The target is a hydrolase from Bacillota, possibly one domain of a larger protein, and the binder is a 66-residue minibinder.

Target sequence: MMKEIIRIDRDDCVLVAIDYQAKLLPAMEDSKTIEKNTVKLAKGLATIGIPKIVTTQYSKGLGQTTEEVAEALGDFDPVDKASFSAYGDENFRKRLEESKKKTVILAGIETHICVEQTALDLLQSGYQVVLAADCCGSRNYKNHEISVMRLSAAGVVMSSGESILYEILKSAKSPEFKEISAIVK

Starting binder: RYAVAEVRRRARELARDFPDQEYLDSAFDGLVDGVHADNPEDTDPDTVSAEDAELILGYISVFYVR

In silico complex, binder last:
């Protein structure tokens, strides 16, 4: 019995970026590295033309998406939520359904709260989920580690921002290769 | 209604082990600003409703307690 291998199809994926907010991101362990990795992923996916859905948690109180991540994402209208799972928000579900994409590239904070709950809800709802684990973080790295193990066991595909970008490109002859190579280096 | 100063004292007690207490106070200030913005008819900047106090302390407990 062969296990199904999940690969990202550039025409059937959407980035979901969870809660990279000014009042939350600096509290993460290794937050500068997380932000740097997220900027690279966001810029790379935008260059390729991958659509995105961006969330915030109570942005009036917890702030907007950080300037660095927002610039990398380009134009977006964030979905502000009170639920921890983005899938618990009606506006998020509507945008995701309207995207017509079956694969979610998931990144965000905190790994063990909003990201984990969103990933599990997406799986249970029939989406394929690929986690950019190096773009995720928690205030305590142990919680991040446990969450990654739980999500992997649940069927989330574990990846990294650079791996995702090159998986989508497939070839150094791809028209975006020069731009992507410059972003990730 | 609760005094903002009392809610802040409770937030500091909940998150007393958070490493950067100046950052915690900044986050607390943001949450107070948020609930006041949600209730623009409420003109007393030194108090919050019981419901808003619970929301503020809830977010402190979730995101700022180690």

The site spans target residues Lys23 to Ala27 and Gln57 to Leu62, along with Phe84 and Arg139, and faces mainly the binder's second and third helices. Every complex here is a computed model, and every binding outcome is a prediction rather than a measurement. Each mutant is built on the best design so far and compared with it.

Problem: What does G34I do in the binder's second helix?

Solution: Computed binding drops sharply. The Gly34 backbone hydrogen-bonds to target Tyr58, but the mutant cannot be placed reliably. Such a close approach probably leaves no room for isoleucine. Glycine stays.

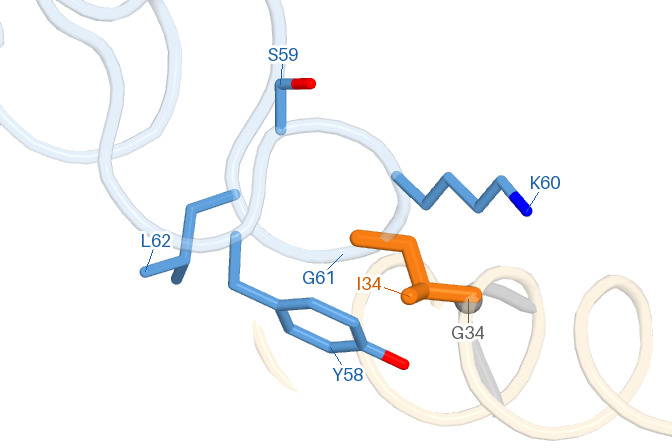
G34I on the earlier pose near target Tyr58 and Lys60, with the old side chain gray, the new one orange and target residues blue. Dashes in these pictures mark polar contacts in a single prediction; the description keeps to bonds found in a majority of the models.

Problem: How does Y23A, in the same helix, fare?

Solution: It is predicted to be harmless, though no improvement, and is not kept. Tyr23 rests against target Lys23 and Pro26 and hydrogen-bonds to the backbone of Lys23 and Leu24. Alanine makes no lasting contact, so the tyrosine seems to offer little net benefit.

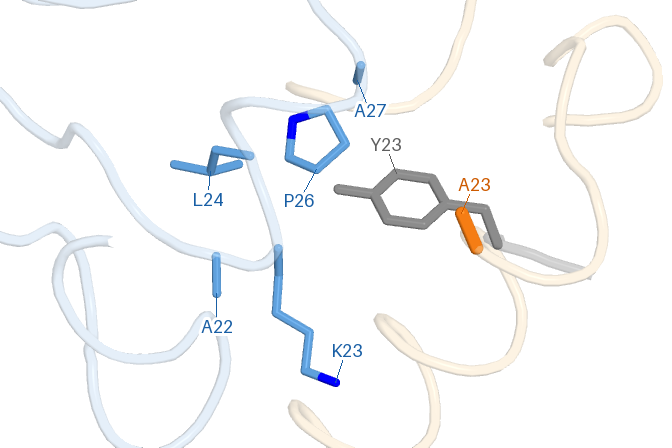
Y23A beside target Lys23, Leu24 and Pro26.

Problem: What follows from F63V in the third helix?

Solution: It is predicted to impair binding severely. Phe63 nestles among target Leu24, Gln57, Leu62 and Phe84, while its backbone hydrogen-bonds to Arg139. The mutant has no dependable pose, plausibly because valine cannot fill this largely hydrophobic space. Phenylalanine remains.

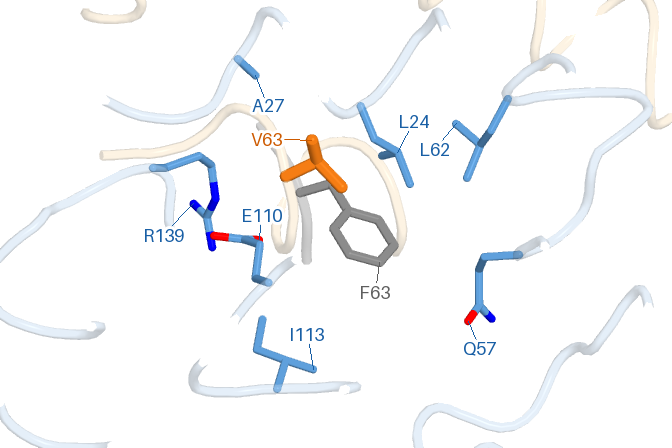
F63V near target Leu24, Gln57 and Leu62.

Problem: What is the effect of F18M+Y23W, in a loop and the second helix?

Solution: Predicted affinity rises, and both changes carry forward. Met18 only grazes target Ala27, where Phe18 packed. Trp23 gives up the tyrosine's hydrogen bonds but covers Ala27 as well as Lys23 and Pro26, and binder Tyr64 gains contact with target Leu62. Broader nonpolar packing may help, though neither change can be credited alone.

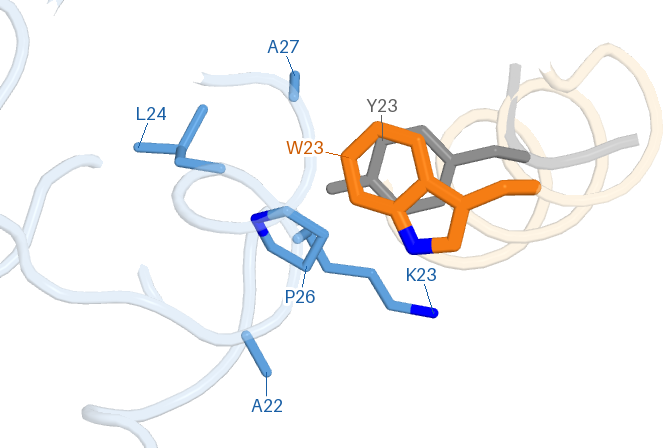
Y23W beside target Lys23, Pro26 and Ala27.

Problem: What happens with R66E at the binder's C-terminus?

Solution: Computed binding holds about level, and arginine stays. Arg66 hydrogen-bonds to the backbone of target Ala27, whereas glutamate finds no stable partner. That bond at the chain's end appears dispensable.

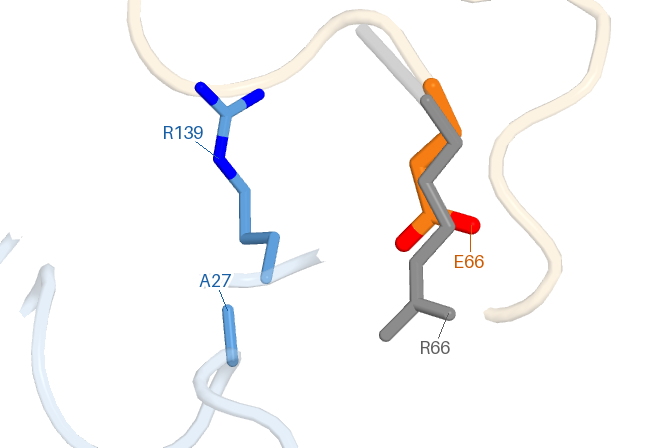
R66E near target Ala27 and Arg139.

Problem: How does G30S in the second helix turn out?

Solution: It is expected to help, and is adopted. Gly30 merely brushes target Lys60 and Gly61, while serine packs against Lys23 and hydrogen-bonds to the Gly61 backbone. A small polar side chain seems to suit this gap, despite the loss of two hydrogen bonds: binder Ser26's backbone to target Lys23, and binder Arg66 to target Ala27.

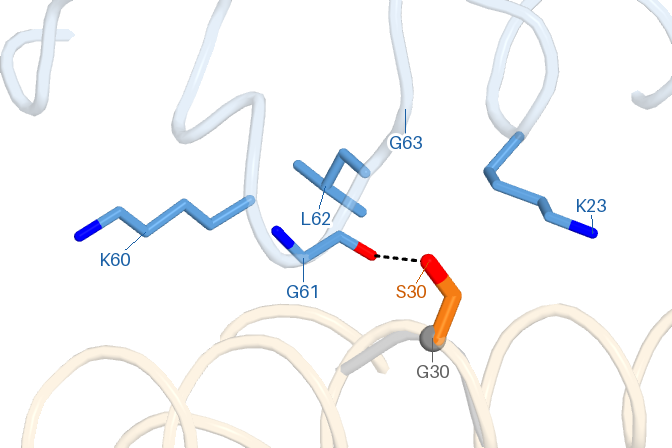
G30S beside target Lys23 and Gly61.

Problem: What comes of A37G+Y64E, in the second and third helices?

Solution: Predicted affinity falls steeply, and the pair is dropped. Ala37 hardly reaches target Lys60, but Tyr64 lies against Leu62 and hydrogen-bonds to the Lys23 backbone. No convincing complex emerges. Glycine may loosen the helix, or glutamate may put charge against a nonpolar surface; the two effects cannot be separated.

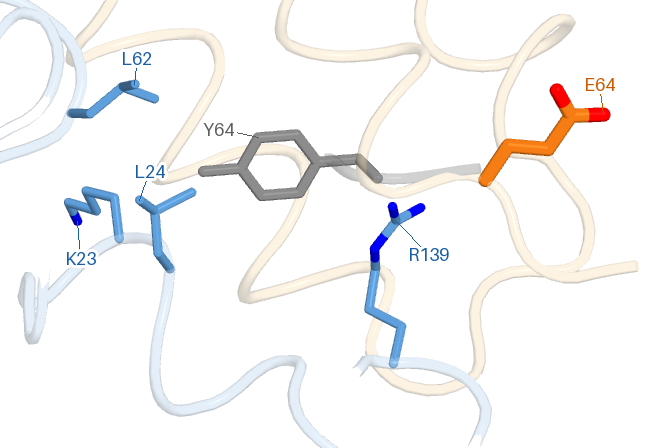
Y64E on the earlier pose near target Lys23 and Leu62.

Problem: What does W23F do in the second helix?

Solution: Computed binding goes up, and Phe23 joins the best design so far. Both rings lie against target Lys23, Pro26 and Ala27. The smaller one may fit more comfortably, but the contacts do not explain the gain.

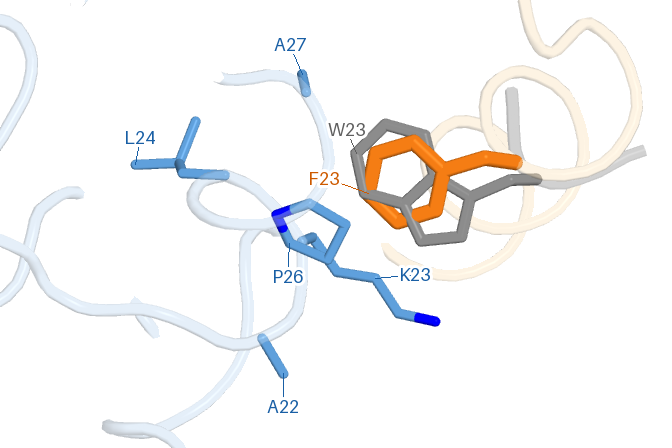
W23F beside target Lys23, Pro26 and Ala27.

Problem: And V35L, farther along that helix?

Solution: This change is expected to hurt, so valine stays. Leucine preserves the backbone hydrogen bond to target Tyr58 and adds packing against it. However, binder Leu55 loses Tyr58, and binder Tyr59 loses both its packing and its hydrogen bond with target Gln57. The longer side chain may push the third helix aside.

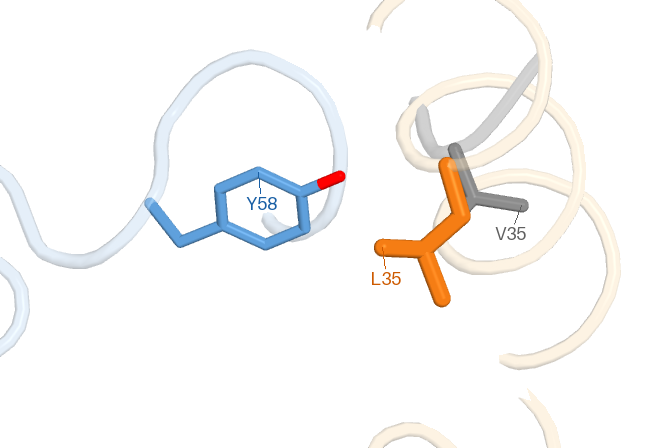
V35L beside target Tyr58.

Problem: How does F23Y+S30G, both in the second helix, compare?

Solution: Computed binding goes far down, and neither change is kept. Tyrosine covers the same target residues as phenylalanine and adds a hydrogen bond to the Lys23 backbone, while binder Ser26 regains its backbone bond to Lys23. Glycine gives up serine's packing on Lys23 and its bond to Gly61. That loss fits the earlier G30S result, but the tyrosine may share the blame.

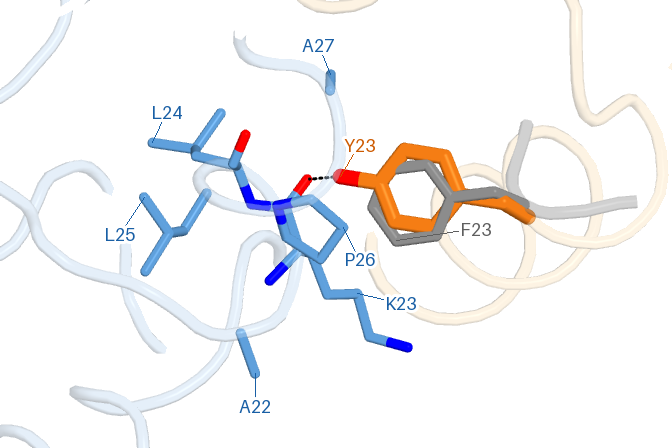
F23Y beside target Lys23, Pro26 and Ala27.

Problem: What is the result of A27P in the binder's second helix?

Solution: It is predicted to be very harmful, so alanine remains. Binder Ala27 only skims target Lys23 and Gly61, whereas proline presses against Lys23 and Leu62. Yet binder Phe23 loses target Lys23, and binder Arg66 loses the hydrogen bond it now makes to the target's Arg139 backbone. Proline lacks a backbone NH and probably distorts the helix.

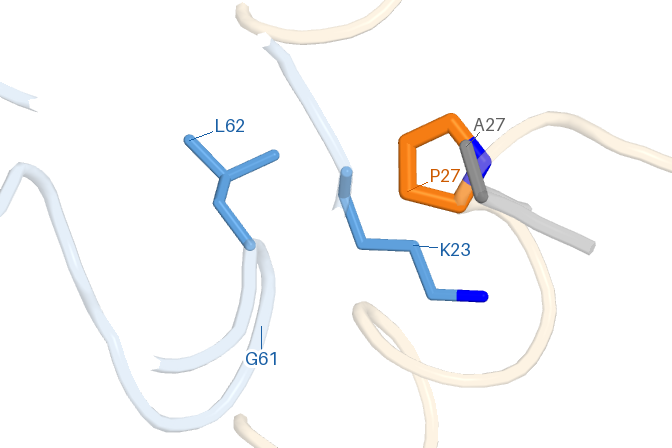
A27P near target Lys23, Gly61 and Leu62.

Problem: What does F63Y+Y64R do to the third helix?

Solution: The pair is predicted to impair binding greatly, and is set aside. Tyr63 leaves phenylalanine's pocket, instead touching target Ala27 and hydrogen-bonding to the Lys23 backbone. Arg64 trades tyrosine's contacts with Lys23 and Leu62 for a backbone bond to target Arg139. Binder Val62 loses target Phe84, and binder Val65 and Arg66 lose Arg139. The helix end apparently shifts, and either change could be responsible.

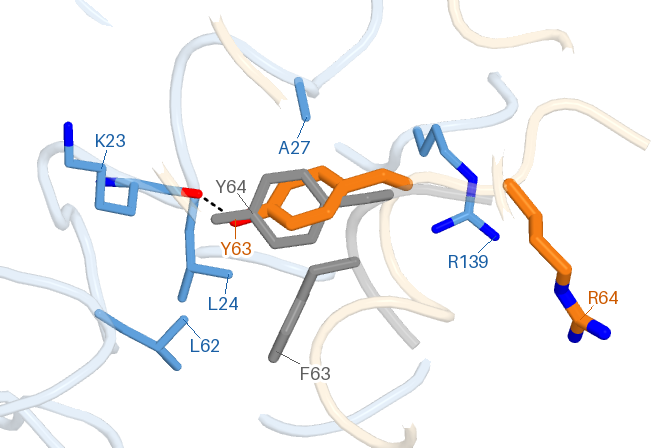
F63Y+Y64R near target Lys23, Ala27 and Arg139, with the old binder laid onto the new pose.

Problem: How does G34D in the second helix fare?

Solution: Predicted affinity plunges, and glycine stays. Where glycine bonded through its backbone, aspartate hydrogen-bonds to target Tyr58 and packs against Tyr58 and Lys60. Binder Tyr64 gains packing on target Lys23, but binder Ser30 loses it, and binder Leu31 loses its backbone bond to target Gly61 and its packing on Leu62. As with isoleucine, the side chain probably keeps the helix from settling close.

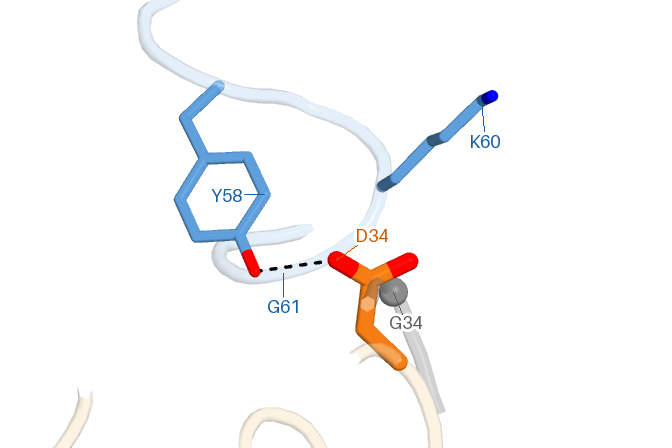
G34D beside target Tyr58, Lys60 and Gly61.

Problem: What follows from Y64W in the third helix?

Solution: It is expected to hurt considerably, and is not adopted. Tryptophan packs against target Lys23, Leu24 and Leu62 but lacks tyrosine's hydrogen bond to the Lys23 backbone. The broader contact seemingly cannot make up for the missing hydroxyl, or the ring is too bulky.

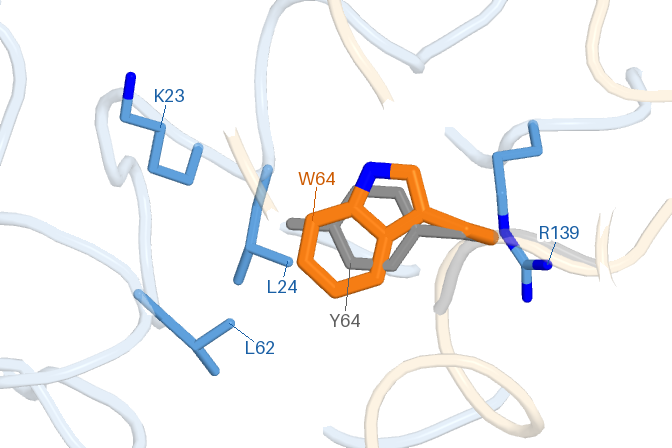
Y64W beside target Lys23, Leu24 and Leu62.

Problem: What about L31R+R66H, in the second helix and at the C-terminus?

Solution: Computed binding goes down heavily, and both changes are discarded. Leu31 sits against target Tyr58, Gly61 and Leu62, with a backbone-to-backbone hydrogen bond to Gly61, and Arg66 bonds to the target's Arg139 backbone. The mutant's placement is uncertain. Since position 66 tolerated glutamate, burying a charge at 31 is the likelier cause, though it is not tested alone.

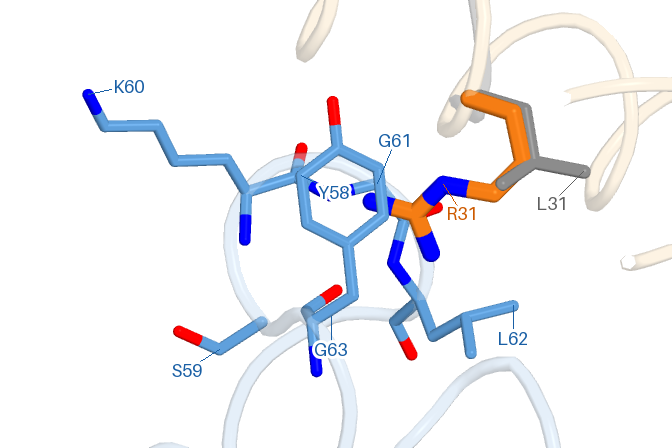
L31R on the earlier pose near target Tyr58, Gly61 and Leu62.

Problem: What is the effect of F23L+F63A, in the second and third helices?

Solution: The pair is predicted to be strongly harmful, and both phenylalanines stay. Leucine still covers target Lys23, Pro26 and Ala27, but Ala63 loses all the ring's packing and retains only the backbone bond to Arg139. Binder Tyr64 swaps target Leu62 for Ala27, and binder Ser30 stops packing on target Lys23. Given F63V, the emptied pocket is the probable cause, although leucine may contribute.

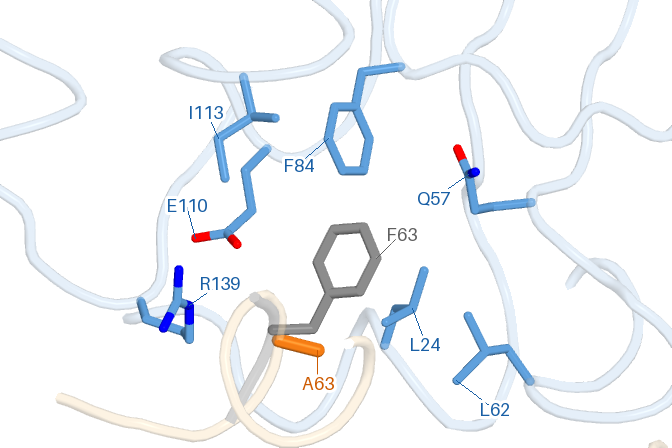
F63A near target Leu24, Gln57, Leu62 and Phe84.

The best design overall carries F18M+Y23F+G30S. It has a confidently modelled interface and is predicted to bind far better than the start.

Final binder: RYAVAEVRRRARELARDMPDQEFLDSAFDSLVDGVHADNPEDTDPDTVSAEDAELILGYISVFYVR

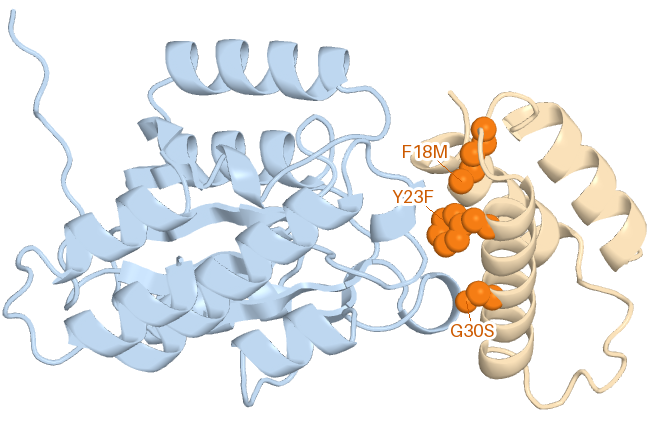
The final complex, with the target pale blue, the binder pale orange and side chains that differ from the start as orange spheres.

Against this target, the predictions favor hydrophobic packing around Leu62, supplied by binder Leu31, Tyr59, Phe63 and Tyr64, with phenylalanine filling the pocket at 63 and tyrosine's hydroxyl available at 64. They favor phenylalanine at binder position 23 over target Pro26 and Ala27, and serine at 30 to reach the target's Gly61 backbone. Target Tyr58 is best approached with glycine at 34 and valine at 35. The final model also retains a salt bridge from binder Asp38 to target Lys60 and hydrogen bonds from the binder's tail to target Arg139, though the side chain at 66 appears to matter little.

The predictions argue against a side chain at 34, extra bulk at 35 or 64, a small residue at 63, proline at 27 and, less certainly, charge at 31 or 64. New contacts tend to bring no predicted benefit when they displace their neighbors' existing ones.